# Nanobody substitutions at the IscA interface

The target is the Fe-S cluster assembly iron-binding protein IscA from Micrococcales.

Target sequence: MLEPTSVREALASVEPGKQVRVQAALVTEDDVPFLCDSVEDSDPEQCSDPKVEIVGAPIEELGLTERSGELTGEVDIVTTIDDQTATFVGLGSETTTREPP

Starting nanobody, numbered sequentially along the chain: EVQLLESGGGLVQPGGSLRLSCAASGRTSNILLMGWFRQAPGKGREFVATIWTDDGETYYGDSVKGRFTISRDNSKNTAYLQMNSLRAEDTAVYYCAALVPRRGSGGRSVSPYYWGQGTQVTVSS

Here is the predicted structure of the unmutated complex.
Amino acid sequence: MLEPTSVREALASVEPGKQVRVQAALVTEDDVPFLCDSVEDSDPEQCSDPKVEIVGAPIEELGLTERSGELTGEVDIVTTIDDQTATFVGLGSETTTREPP
Amino acid sequence: EVQLLESGGGLVQPGGSLRLSCAASGRTSNILLMGWFRQAPGKGREFVATIWTDDGETYYGDSVKGRFTISRDNSKNTAYLQMNSLRAEDTAVYYCAALVPRRGSGGRSVSPYYWGQGTQVTVSS
Repeated sequence: MLEPTSVREALASVEPGKQVRVQAALVTEDDVPFLCDSVEDSDPEQCSDPKVEIVGAPIEELGLTERSGELTGEVDIVTTIDDQTATFVGLGSETTTREPP
Repeated sequence: EVQLLESGGGLVQPGGSLRLSCAASGRTSNILLMGWFRQAPGKGREFVATIWTDDGETYYGDSVKGRFTISRDNSKNTAYLQMNSLRAEDTAVYYCAALVPRRGSGGRSVSPYYWGQGTQVTVSS
């Protein structure tokens, strides 16, 4: 089982191909989903830096809500991070540790 | 733009020490994280150590924990890597890296790490 990390920790220790479990906010900005550790009090809400773009995530399955035309919510997911882009691997819930290929 | 210049590499015997420096210039106020990565011939880039500019929090790769120490001089935008108890497996080109906030939207590429030109560290008896 992977230990959960913050976006801050994940970005600071990036290794190509290494799976990392991230518990974070997911916020879309101009329809681009980002992960971050905190969200700015703005309208629409925005990720505080540091943030990382997430690709391949099943947006409809993550329990996000719409506010001011953007999606927002808390997620617990497994990713790989390469060059400041996170690629979705699977859900990081306490019952799921990896998604089979 | 941010430019990074590494220095301090060289040839050293096993068990020896080196101190690397990375001087940042340009728009350095935007740097969130500075760090070091290394690449040995024929291998992928390996995470070595990073330091956050806001509070000085540090992270280390498993292969270097307890031997290497990263630090930063906030007033000079310079990161240092103190490398002790060096081993042959530490032989690599060491690259300084800096993470800056993403700018742009609408699916455009984020700014990646900025990278230095690299400095060679060779550990050989």

Every structure and outcome here is predicted, and none comes from a measurement.

## CDR2 and the edge of CDR3

The first design, W52Q, is a far poorer predicted binder than the starting nanobody. In CDR2, W52 lies against target helix residues R8 and A12 and loop residue P50. With glutamine there, the complex cannot be modelled reliably, which suggests that the broad indole ring is needed to span helix and loop.

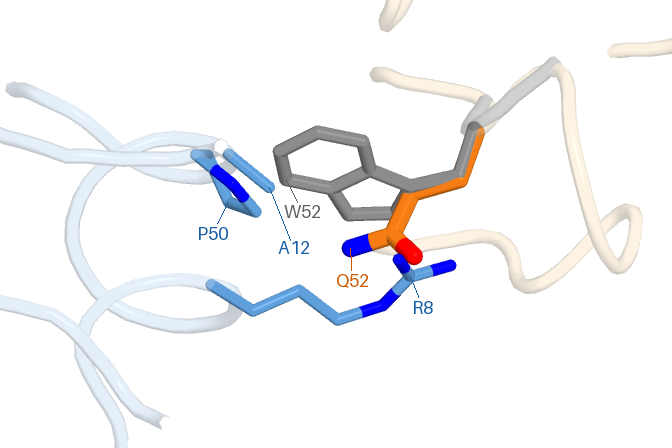
W52Q laid onto the earlier pose, with the old side chain gray, the new one orange and target R8, A12 and P50 blue. Throughout, dashed lines are the polar contacts of just the one model drawn; the description keeps to bonds found in a majority of the models.

R108K, in CDR3, leaves the score essentially unchanged. The arginine only grazes target E53, and the lysine keeps the charge but finds no lasting partner, so little seems to be at stake. The starting nanobody remains the current lead.

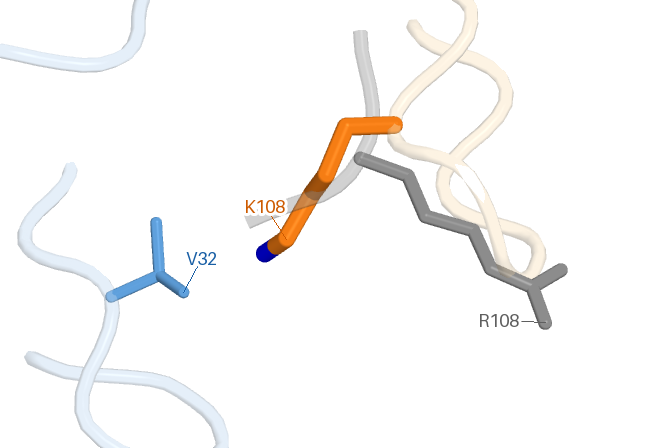
R108K, shown with target V32.

With Y59A, the nanobody is less likely to bind, by the model. The CDR2 tyrosine covers E9 and A12 on the target helix, whereas alanine reaches only A12. Binder L33 also loses its contact with A12, so thinner packing over the helix is the likely cost.

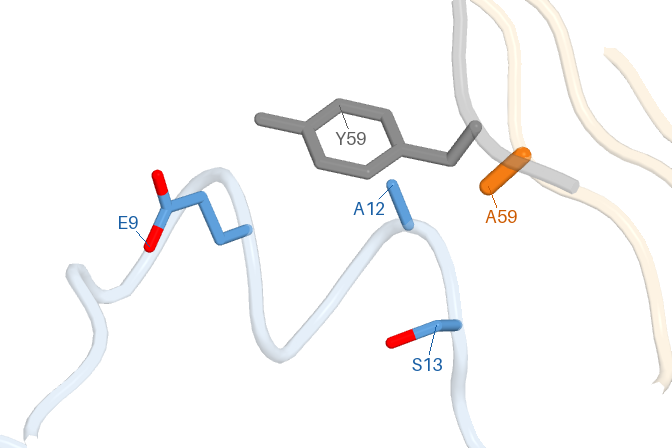
Y59A beside target E9, A12 and S13.

## CDR3 and the target loops

S111N gives a better predicted binder and becomes the current lead. The serine merely brushes target Q84, while asparagine, whose amide can both donate and accept hydrogen bonds, bonds to target D49 and the backbone of K51.

The pose shifts as well. Binder R108 settles against target V32 and F34, the backbone of binder S109 bonds to K51, and binder L99 leaves Q84. The gain may reflect both the amide's bonds and this reseating of CDR3.

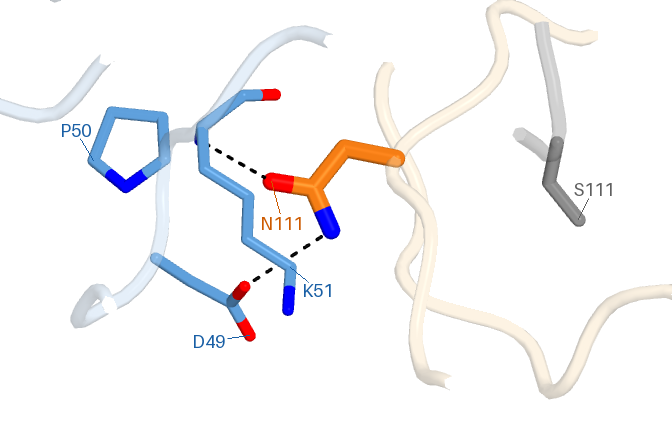
S111N with target D49, P50 and K51, the old binder laid onto the new pose.

The S109W design is inferior to the current lead by the score. Tryptophan rests against target K51, but the backbone hydrogen bond to that residue disappears. Binder R108 comes off target V32 and F34, and binder L32 off target P50, as though the bulky ring displaces its neighbours.

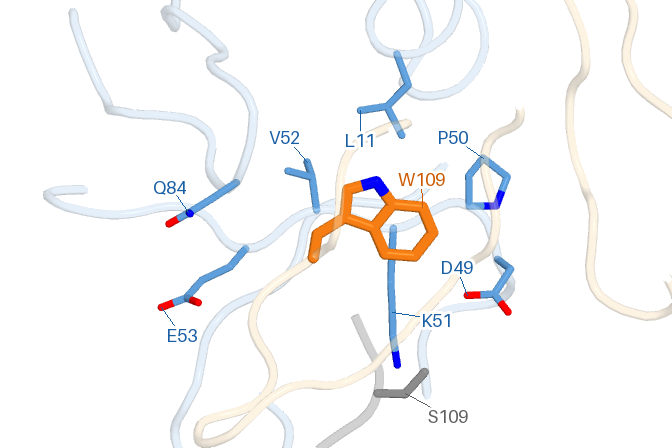
S109W among target L11, D49 to E53 and Q84, the old binder laid onto the new pose.

Y113F makes binding more likely, by the model, and is carried forward. The tyrosine hydrogen-bonds to the backbone of target L11 and sits against V14 and D83. Phenylalanine gives up that bond and packs against all three, suggesting that this partly nonpolar site suits a plain ring. The gain comes even though binder E46 now lies near the like charge of target E15.

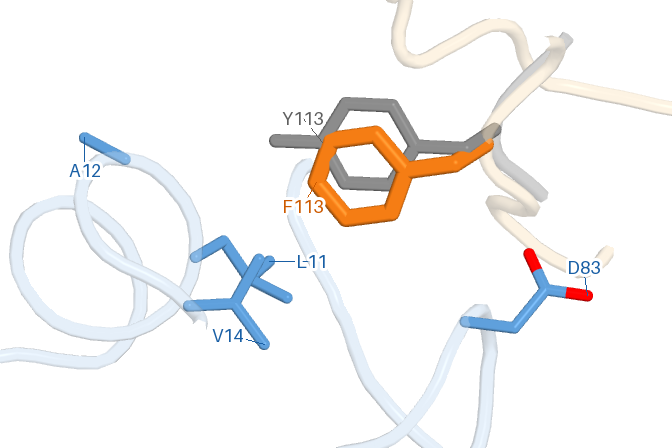
Y113F with target L11, A12, V14 and D83.

The next design combines L33M in CDR1 with S109T, V110I and P112Q in CDR3, and it is superior by the score. Each position keeps its target partner: M33 touches A12, the T109 backbone bonds to K51, I110 meets F34, and Q112 meets Q84.

Elsewhere, binder F113 gains a backbone-to-backbone hydrogen bond with target D83, and binder E46 is no longer close to target E15. Slightly altered shapes may improve the fit, but no single substitution can take the credit. All four join N111 and F113 in the current lead.

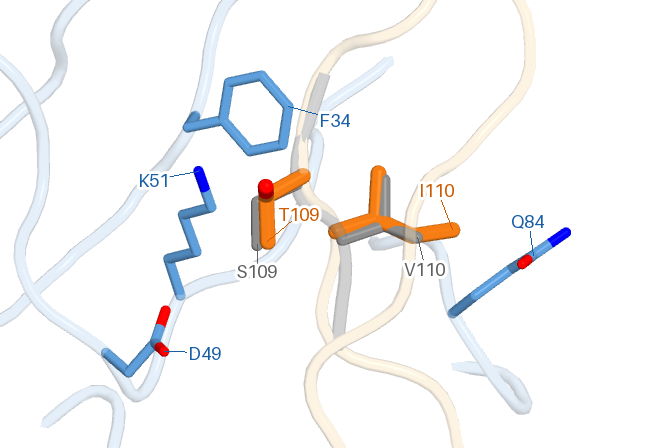
S109T and V110I with target F34, D49, K51 and Q84.

N111V yields a much poorer predicted binder. Valine's side chain cannot make the asparagine's hydrogen bonds to target D49 and K51, and it leans on P50 instead. Binder L32 loses its contact with D49, and binder F113 and W115 lose their hydrogen bonds to target D83. The amide therefore appears to steady the interface beyond its own site.

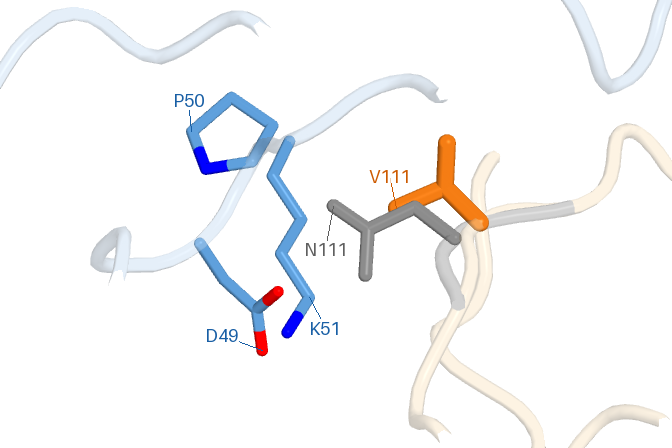
N111V beside target D49, P50 and K51.

## The helix face and the length of CDR3

By the model, W52D is far less likely to bind than the current lead. The ring that covers target R8, A12 and P50 is gone, and no dependable pose emerges. An acid might seem a good partner for R8, but binder D54, D55 and E57 already pair with it in the current lead. As with glutamine, a smaller polar group probably cannot replace the lost packing.

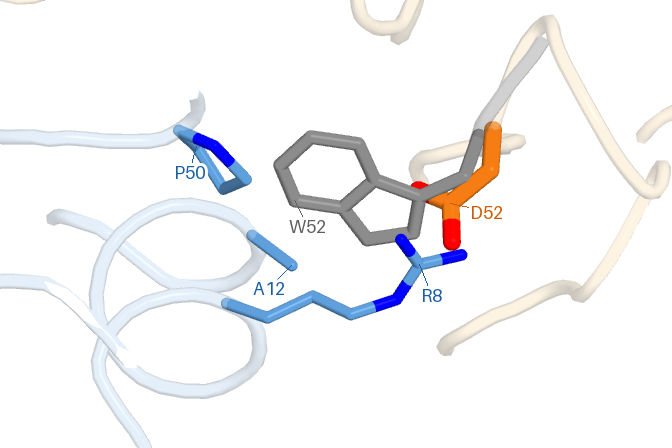
W52D laid onto the earlier pose, with target R8, A12 and P50.

Together, M33L, G104D, G106S and F113L are markedly inferior by the score. Position 33 still touches target A12, and positions 104 and 106 have no stable target contact before or after. Leucine at 113 only skims target D83 and Q84, losing the ring's packing and the backbone bond.

Binder N111 also loses its bond to target D49, while binder F37 and Q112 leave target V14 and Q84, respectively. Binder E46 again nears target E15, and a new salt bridge from binder R108 to target D30 does not offset the losses. F113L is the likeliest cause, though it is not tested alone.

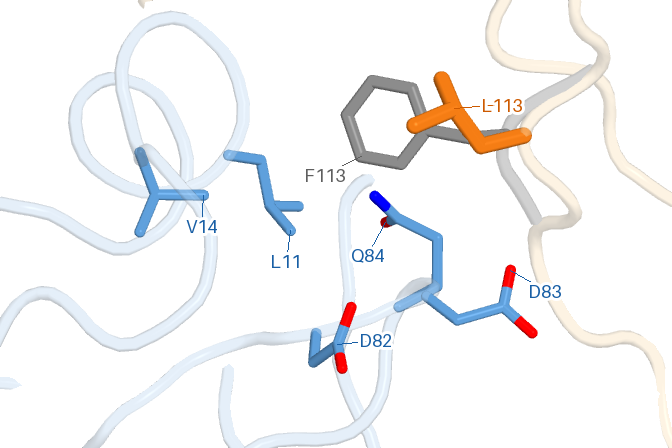
F113L with target L11, V14, D82, D83 and Q84.

R102T is neither a better nor a poorer predicted binder, and it is not kept. This CDR3 arginine contacts target F34 and E53 in the starting complex, but in the current lead it hardly reaches Q84. Threonine makes no persistent contact, so the position seems to contribute little in this pose.

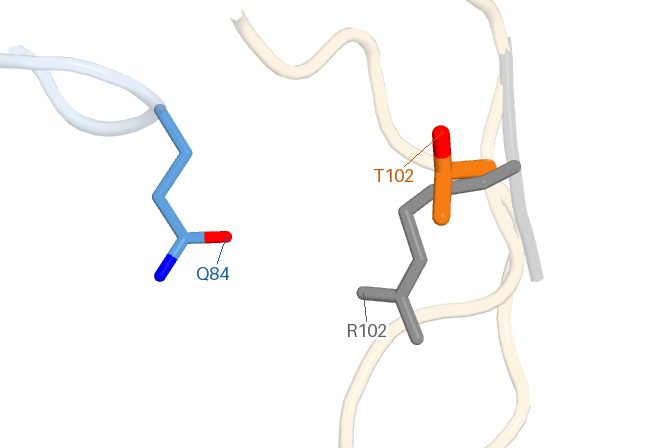
R102T, shown with target Q84.

A design carrying D55E, E57Y, Y59R and N111Y is much less likely to bind, by the model. In the current lead, D55 and E57 form salt bridges with target R8, Y59 covers target E9 and A12, and N111 bonds to target D49 and K51. The variant has no trustworthy pose, so its contacts cannot explain the result. A less acidic CDR2 and crowding at 111 are both plausible causes.

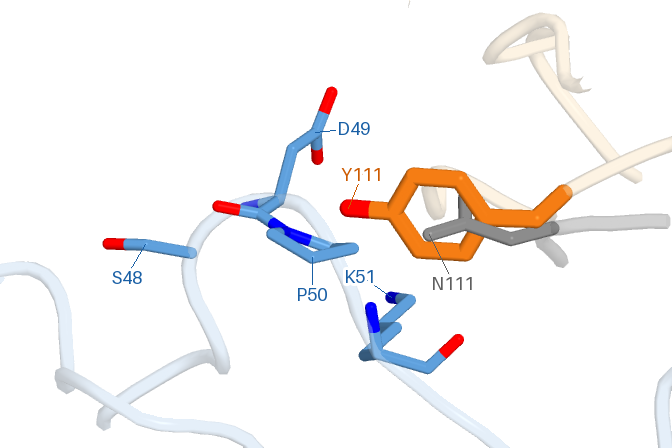
N111Y with target S48, D49, P50 and K51.

Restoring the original serine with N111S makes a far poorer predicted binder. Serine keeps the hydrogen bond to the backbone of target K51 but neither bonds to nor packs against D49, although binder P101 now touches that residue. This single substitution points to asparagine's reach to D49 as an important part of its value.

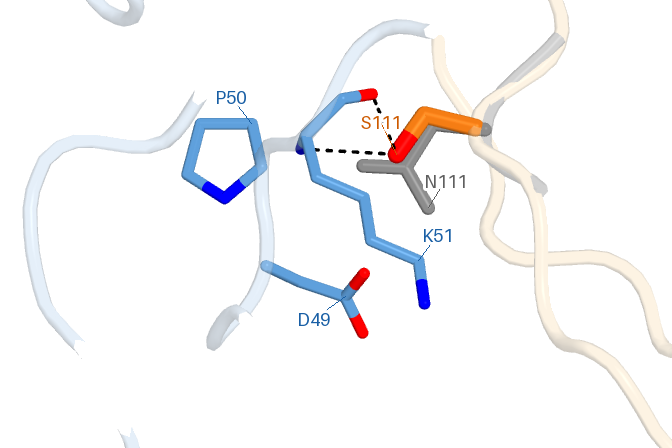
N111S beside target D49, P50 and K51.

Y59F is about level with the current lead by the score, and the tyrosine stays. Phenylalanine covers target E9 and A12 just as tyrosine does. Read alongside Y59A, this suggests that the ring matters and the hydroxyl is dispensable.

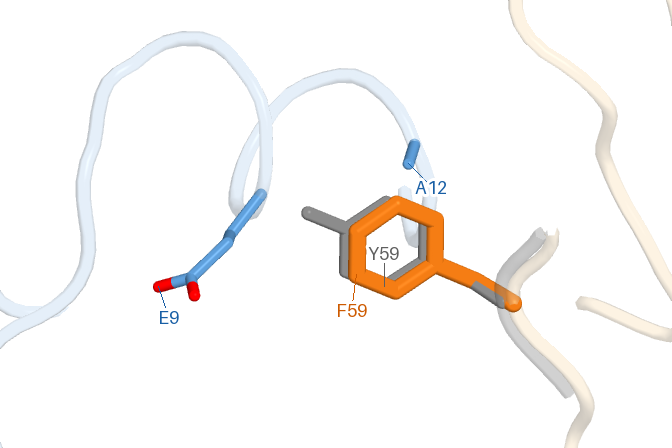
Y59F with target E9 and A12.

The combination of E57L, R108D, T109R and F113I is far inferior by the score. It removes an acid paired with target R8, replaces the arginine lying on target V32 and F34, puts a positive charge near target K51, and takes the ring away from target L11, V14 and D83. Any of these could hurt, and the model finds no reliable pose that would help separate them.

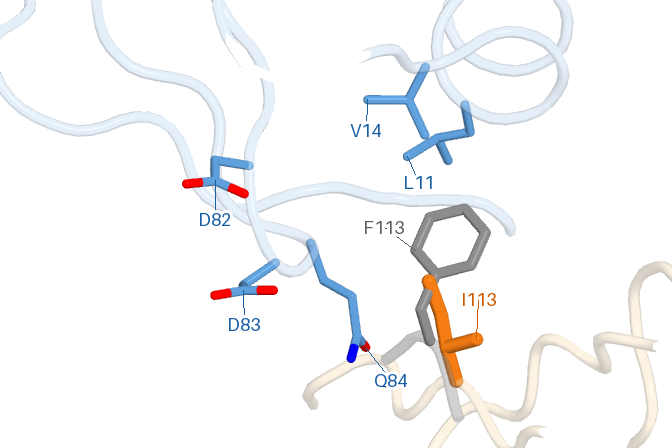
F113I with target L11, V14, D82, D83 and Q84.

With M33L, G104D, N111T and F113Y, binding is much less likely, by the model. L33 still meets target A12, and D104 has no steady partner. Y113 retains its contacts with target V14 and D83 and again bonds to the L11 backbone.

Threonine at 111, like serine, holds the target K51 backbone but misses D49, and binder L32 loses D49 too. The resemblance to N111S implicates position 111, though undoing Y113F may add to the cost.

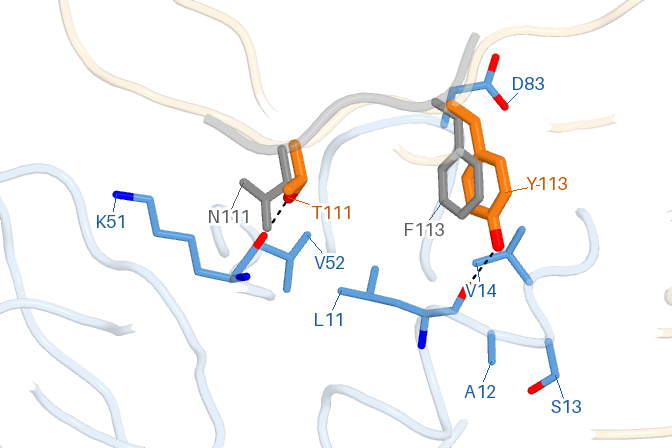
F113Y and N111T with target L11 to V14, K51, V52 and D83.

## The whole interface

The best design carries L33M, S109T, V110I, S111N, P112Q and Y113F. It is a far better predicted binder than the starting nanobody, and its interface is modelled with confidence.

Final sequence: EVQLLESGGGLVQPGGSLRLSCAASGRTSNILMMGWFRQAPGKGREFVATIWTDDGETYYGDSVKGRFTISRDNSKNTAYLQMNSLRAEDTAVYYCAALVPRRGSGGRTINQFYWGQGTQVTVSS

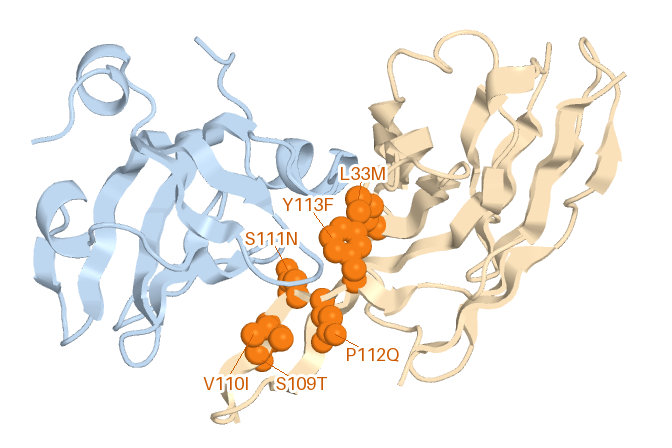
The final complex, with the target pale blue, the binder pale orange and the side chains that differ from the start as orange spheres.

Along the target helix, the predictions favor aromatic packing: tryptophan at binder position 52, spanning target R8, A12 and P50, and tyrosine or phenylalanine at 59, over target E9 and A12. Binder acids at 54, 55 and 57 pair with R8, although none is tested alone.

In CDR3, they favor asparagine at 111, bonding to both target D49 and the K51 backbone, and phenylalanine at 113, against target L11, V14 and D83. Supporting contacts come from a small residue at 109, whose backbone bonds to K51, and from binder R108 and I110 on target F34. Lysine at 108 is tolerated in the starting pose, and threonine at 102 in the later one.

The predictions argue against smaller polar residues at 52, alanine at 59, tryptophan at 109, and side chains at 111 that fail to bond to target D49. Aliphatic residues at 113 also look unfavorable, though that evidence comes only from designs with several substitutions.